An arginine on a target loop is the most distinctive residue of this site: in the starting model it offers the binder a charged partner, hydrogen bonds and a long side chain to rest against. The target is an NADP-dependent oxidoreductase domain-containing protein from Agaricomycetes, possibly just one domain of it, and the binder is a 64-residue minibinder.

Target sequence: MTPEQPTTNMPYVRLGKSGLKVSRLILGCMSYGSPEWQGWVLNEEEGLKHIKSAYDMGINAFDTANVYSNGLSEIILGKAIKQHNLPRDEIVVMTKLWGTVGRSTSDGLFWSSTTEIESKRYANQQGLSRKHIFESIKHSLERLQLDYVDLLQCSSRFLLS

Starting binder: MREITLKIGDYLYRLVEDDKGNPKEVTVTDLKDGEAKTLHFPNVYPKTGKAISISLAPDSVSLQ

A model of the two together, with the target as the first chain:
């Protein structure tokens, strides 16, 4: 039995022109992962608490990306949804793809050139090729422990490069 | 004018809207030391409210 959810004064808005309703504030999950990736990133324990607290305050939408802490941000969000029994019917899960997800959580590939990344045996693991999109979605769903995400974004970095 | 304030961990997330529902102020304050990060969107705020994605990461506010 799912416990009764707390009430909220959070206003809800349409996500873009979609039929999805999301809280006026969306919790960005770039800051949950490994502090070895970037010093301002909070660890898993803090991330799990933050996600629960945000939901209890009326946030129903969570925005991550596969490159954040090289996948660990998605893992933390997935763990939070499962451990805190966040209602899948209500919450909106958004992730992103374009960049290369490193083999180690601390890898700094987010800041590396395309040529450098390819020389490290990451061919086909960046950009918007059909192959990279399909593999990225598969791995994101595994990390999130979800059957689907509600929105998949191409990184704005792609548009600027 | 509406204000939305959420305390998440040691951080205070704050959104202030003008009378038309556009974001006027978006901040994240670290309550341990009182430093606030005020974020301003360049010229893309709609007249109707859009969802605002915000985090503790530097320069981490976007419209959805």
């Amino acid at each position: 039995m799912t416990p009764e959810q707390p009430t909220t004064n959070m206003p809800y808005v349409r996500l873009g022109k979609s039929g999805l309703k999301v809280s006026r504030l969306i919790l960005g999950c770039m800051s949950y992962g490994s502090p070895e990736w970037q010093g301002w990133v909070l660890n898993e324990e803090e991330g799990l608490k933050h996600i629960k607290s945000a939901y209890d305050m009326g946030i129903n939408a969570f925005d991550t990306a596969n490159v954040y802490s090289n996948g660990l941000s998605e893992i933390i969000l997935g763990k939070a949804i499962k451990q805190h029994n966040l209602p899948r019917d209500e919450i909106v899960v958004m992730t992103k793809l374009w960049g290369t997800v490193g083999r180690s959580t601390s890898d700094g590939l987010f800041w590396s050139s395309t040529t450098e990344i390819e020389s490290k045996r990451y061919a086909n693991q960046q950009g918007l090729s059909r192959k990279h999109i399909f593999e990225s979605i598969k791995h994101s769903l595994e990390r999130l422990q979800l059957d689907y995400v509600d929105l998949l974004q191409c990184s704005s970095r792609f548009l600027l490069s | 004018m509406r204000e939305i304030t959420l305390k998440i961990g040691d951080y205070l997330y704050r959104l202030v809207e003008d009378d038309k529902g556009n974001p006027k102020e978006v901040t994240v304050t670290d309550l341990k030391d009182g430093e606030a990060k005020t974020l301003h969107f360049p010229n893309v705020y709609p007249k109707t409210g859009k969802a605002i994605s915000i985090s503790l990461a530097p320069d981490s506010v976007s419209l959805q």

All structures and binding changes here are computed, and none has been checked by measurement.

The arginine is R24. The binder's fifth strand pairs with the target backbone at R24, I26 and G28, while its first strand reaches the helix carrying target H50, A54 and M57. This design begins as the current lead.

## Variant 1: A51I, S53G, S55D

Binder A51 and S53 lie against target I26, S53 also hydrogen-bonds to target D63, and S55 meets target G28. With all three mutated, predicted affinity falls.

I51 reaches target V13, L15 and V22, and D55 hydrogen-bonds to the target's C29–S31 loop. However, G53 loses the D63 bond, and binder I4 leaves target P11 and R24. Those losses, plus glycine's flexibility within a strand, may outweigh the gains.

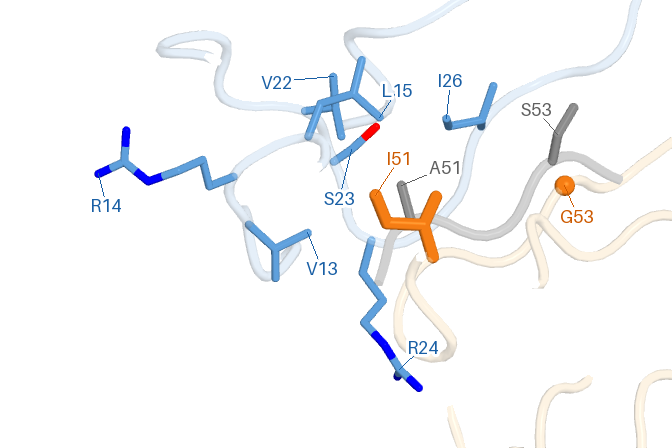
A51I and S53G near target V13, L15, V22 and I26, with old side chains gray, new ones orange and target residues blue. Only one of the repeated predictions is pictured each time, with dashes for its possible hydrogen bonds; the discussion ignores those that don't recur across predictions.

## Variant 2: I8L, I54R, P58A

In the current lead, I8 contacts target H50 and A54, I54 pairs with the target strand beside L25, and P58 rests on target W40. The variant is predicted to bind far worse.

No reliable pose emerges. An arginine in the hydrophobic surroundings of position 54 is a plausible cause, though its effect cannot be separated from the others.

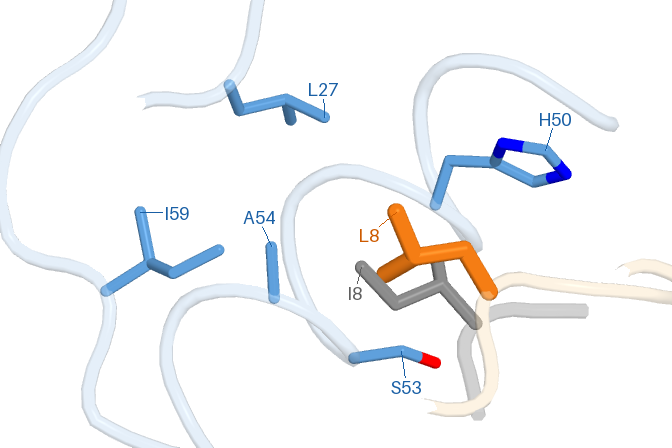
I8L among target L27, H50, S53, A54 and I59.

## Variant 3: S62K

Binder S62, on the sixth strand, has no lasting target contact. Predicted binding is essentially unchanged, and the mutation is not kept.

The lysine only grazes target S161, while binder A57 loses touch with target M30. Position 62 seems too peripheral to matter much.

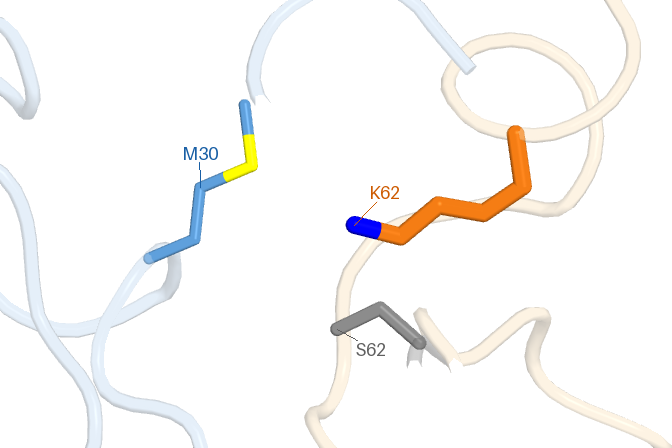
S62K with target M30, the old binder overlaid on the new pose.

## Variant 4: Y13I, I52D, S53Y

Binder Y13 brushes target L27 and Y32. In the pairing strand, I52 covers target L25, and S53 contacts target I26 and D63. Together these mutations are expected to hurt.

I13 skims target L25, Y53 retains a bond to D63, and D52 keeps the backbone pairing but gives up the L25 packing. Binder residues 55–57 also shed contacts. Placing a charge beside a leucine probably contributes.

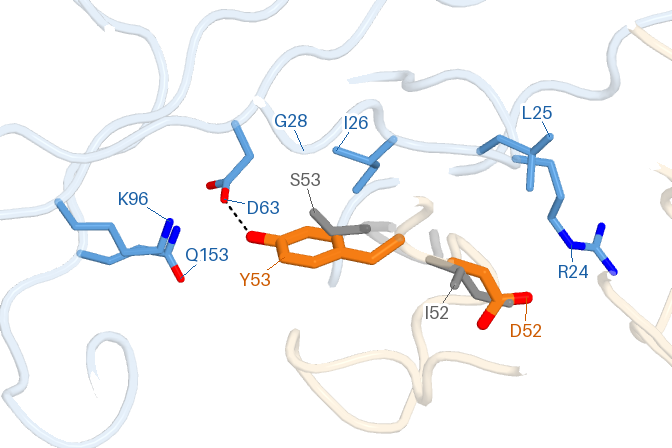
S53Y and I52D beside target R24, L25, I26 and D63.

## Variant 5: A51H

Binder A51 sets its methyl group against target I26. With histidine here, predicted affinity is much lower.

The binder can no longer be placed with confidence. Size alone is an incomplete explanation, since isoleucine fits in variant 1. A rigid, polar ring may be a poor match for this nonpolar patch.

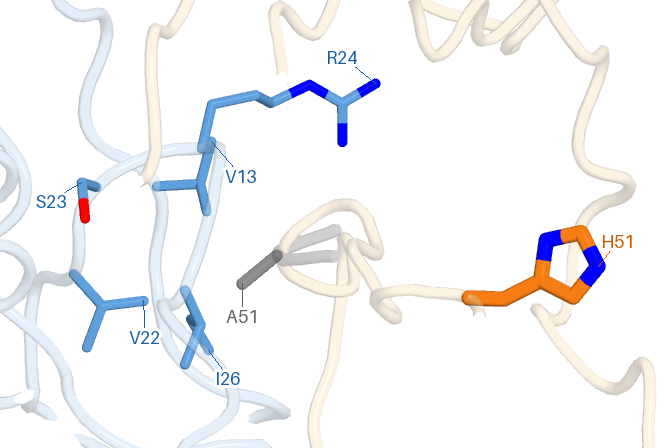
A51H overlaid on the earlier design's pose, near target V13, V22 and I26.

## Variant 6: I8A, G9A, L15F

Binder I8 sits on target H50 and A54, G9 lightly touches H50, and binder L15 lies over target R24 and L25. Predicted binding is far weaker after these mutations.

There is no dependable pose to inspect. Alanine may leave a gap against the helix, or phenylalanine may crowd the R24 region.

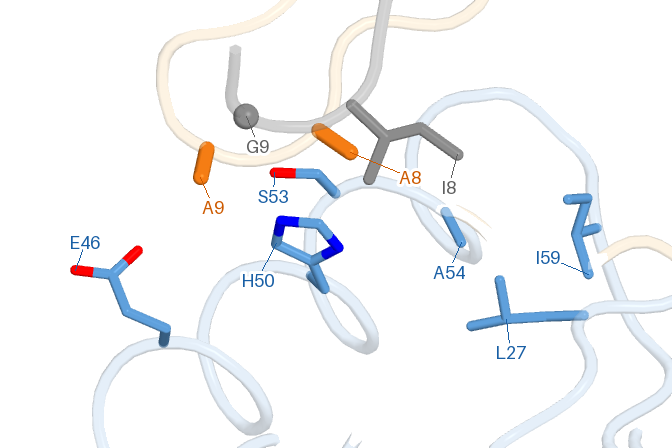
I8A and G9A facing target E46, H50, S53 and A54.

## Variant 7: I4N

Binder I4, on the first strand, nestles against target P11 and R24. The asparagine variant is predicted to bind worse.

N4 holds no steady contact and the pose shifts, separating binder L6 from target M10 and I59, and binder L15 from R24. The isoleucine likely supports a hydrophobic cluster that a polar amide cannot maintain.

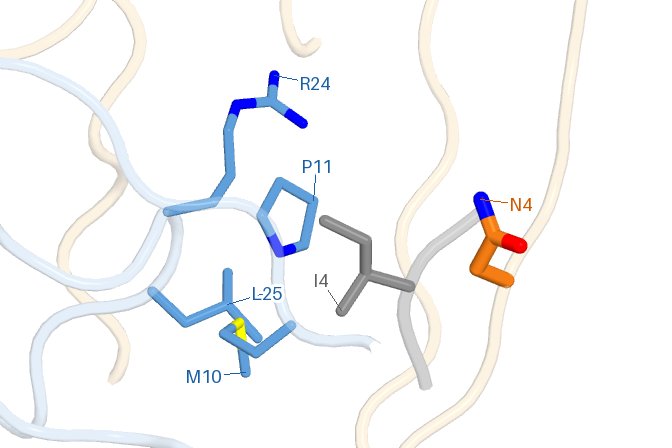
I4N with target M10, P11, R24 and L25.

## Variant 8: G9L

Binder G9 lies in the loop after the first strand, just within reach of target H50. With leucine, predicted affinity rises, and this variant becomes the current lead.

L9 spreads across target K49, H50 and S53, and its backbone hydrogen-bonds to that serine. Binder L56 also gains a backbone hydrogen bond to target S31. The benefit probably comes from covering helix surface that glycine leaves bare.

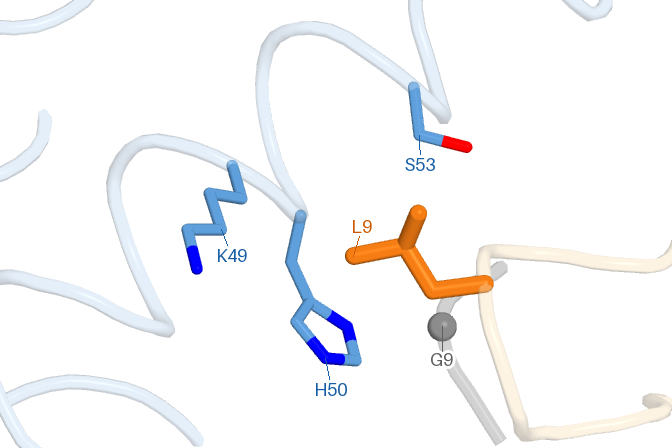
G9L beside target K49, H50 and S53.

## Variant 9: K37M, I54L, Q64E

Binder K37 and Q64 have no stable target partners, while I54 touches target L25 and pairs with I26 and G28. Predicted affinity falls sharply.

M37 stays off the target, L54 preserves the isoleucine's contacts, and E64 meets target L160. Binder Y45 and L63 gain contacts, while L56 stops packing against target S31. These changes do not readily explain so large a drop.

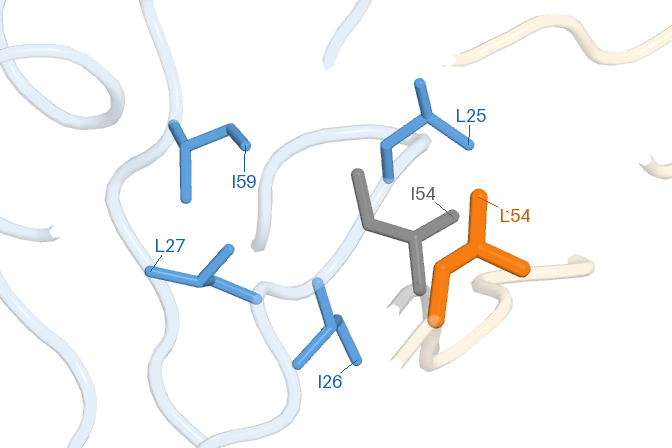
I54L among target L25, I26, L27 and I59.

## Variant 10: L56I

Binder L56 leans from its loop onto target S31 and L42, with a backbone hydrogen bond to S31. Swapping it for its isomer is expected to hurt.

I56 only skims target S31, W40, L42 and H50, and the hydrogen bond disappears. New contacts at binder Y45 apparently do not compensate. Branching closer to the backbone probably stops isoleucine from settling where leucine does.

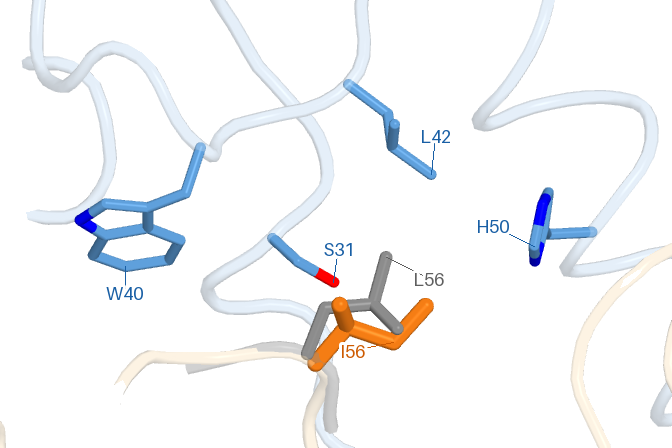
L56I with target S31, W40, L42 and H50.

## Variant 11: E17S, G21N, I54V

Binder E17 forms a salt bridge with target R24, the G21 backbone hydrogen-bonds to the same arginine, and I54 lies along the target strand. This combination is predicted to bind much worse.

No trustworthy pose results. Serine cannot supply the salt bridge, asparagine may distort the glycine loop, and valine offers less packing surface, so any of them could contribute.

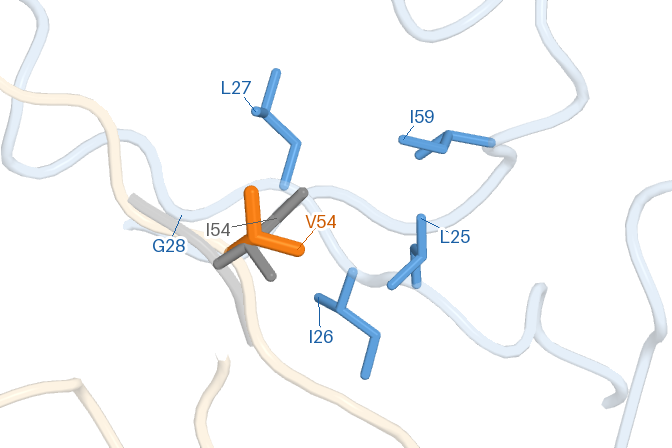
I54V near target L25, I26, L27, G28 and I59.

## Variant 12: E35K, P42N, Q64L

None of binder E35, P42 and Q64 contacts the target consistently. Predicted binding is stronger, and all three mutations join G9L in the current lead.

K35 and N42 remain off the interface, while L64 settles onto target L15, I26 and M94. Binder L6 loses contact with target L25. Covering a hydrophobic patch with the terminal leucine is the likeliest explanation, although that mutation is not tested alone.

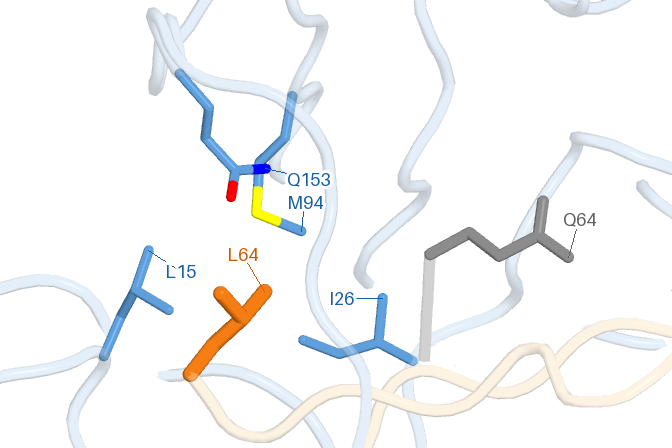
Q64L with target L15, I26, M94 and Q153, the old binder overlaid on the new pose.

## Variant 13: S53D

Binder S53 touches target I26 and hydrogen-bonds to target D63. With aspartate, predicted affinity is lower.

D53 still contacts both, but two negative charges now sit where the hydrogen bond was. The pose shifts, and binder I4 and L15 lose packing. Repulsion is the likely cause.

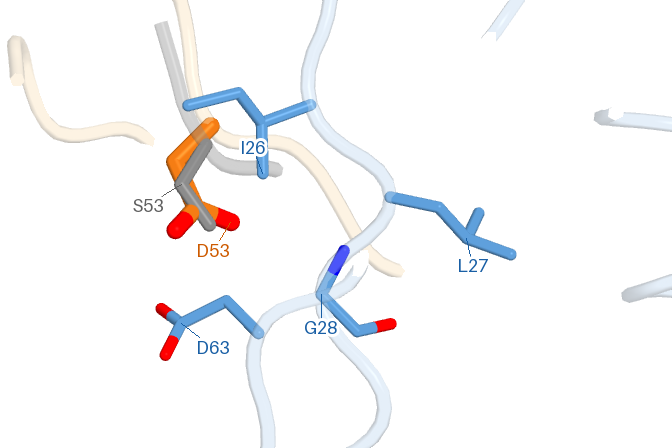
S53D beside target I26, G28 and D63.

## Variant 14: K7R

Binder K7 makes only glancing contact with target S53 and M57. Predicted affinity holds about level, and the current lead stays.

Arginine brushes the same residues and keeps the charge, which probably explains why so little changes.

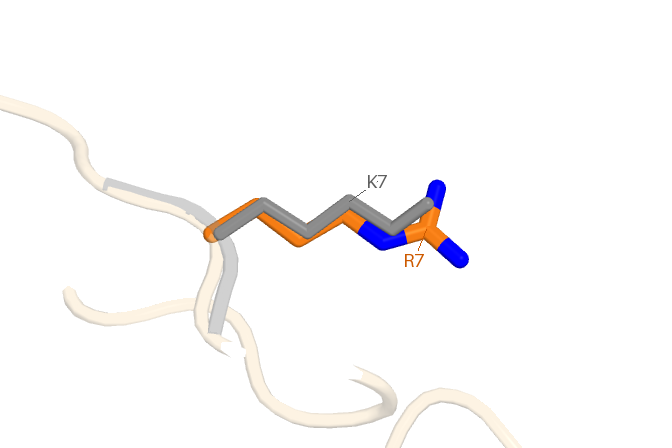
K7R, with no target residue near enough to be drawn.

## Variant 15: I8V, F41K, L64D

Binder I8 rests on target H50, S53 and A54, F41 has no regular target contact, and L64 covers target L15, I26 and M94. Predicted binding is weaker.

V8 keeps its partners, whereas neither K41 nor D64 engages the target. The pose shifts, and binder I52 and L56 lose contacts. Uncovering the hydrophobic patch would fit variant 12, though losing F41 might also disturb the binder's fold.

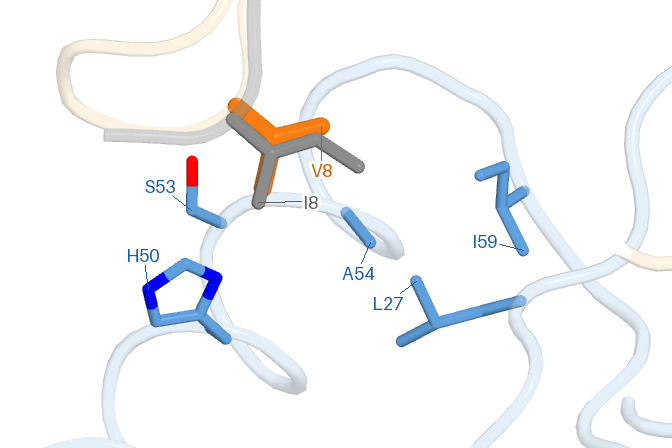
I8V facing target H50, S53, A54 and I59.

## Variant 16: L6F, K7L, A57M

Binder L6 fits against target M10, M57 and I59, K7 grazes the target helix, and A57 contacts target M30 and W40. These mutations are expected to hurt considerably.

F6 keeps target M10 but trades the other partners for P11 and L25, while positions 7 and 57 retain theirs. The pose moves, and binder I4, I8 and L15 lose contacts. The bulkier ring may be levering the first strand out of place.

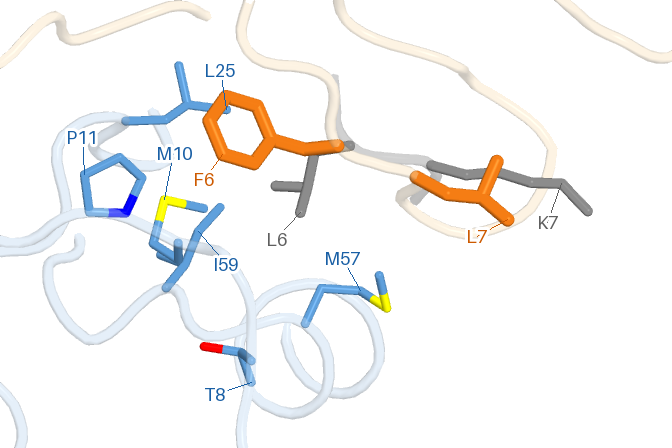
L6F and K7L near target M10, P11, L25, M57 and I59.

## The final design

Variant 12 is the best overall, carrying G9L, E35K, P42N and Q64L. It is predicted to bind far better than the starting design, and its interface is modelled with confidence.

Final binder: MREITLKILDYLYRLVEDDKGNPKEVTVTDLKDGKAKTLHFNNVYPKTGKAISISLAPDSVSLL

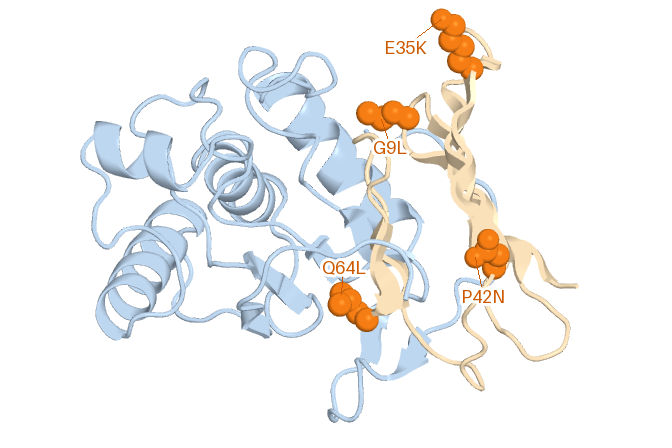
The whole final complex, with the target pale blue, the binder pale orange and side chains that differ from the start as orange spheres.

## What this target wants

The predictions favor a binder that pairs with the target strand through I52 and I54 and covers the surfaces on either side. Leucine at binder position 9 suits the target helix, and leucine at 64 appears to suit the patch at target L15, I26 and M94. Single mutations support keeping a hydrophobic I4, alanine over histidine at 51, an uncharged hydrogen-bonding S53 opposite target D63, and leucine over isoleucine at 56.

With less certainty, because they change only in combinations, the predictions also favor retaining binder L6, I8, L15, I52 and I54, along with E17 and G21 around target R24. They argue against an acid facing D63, polar or charged groups on the hydrophobic contacts, and treating similar aliphatic side chains as interchangeable.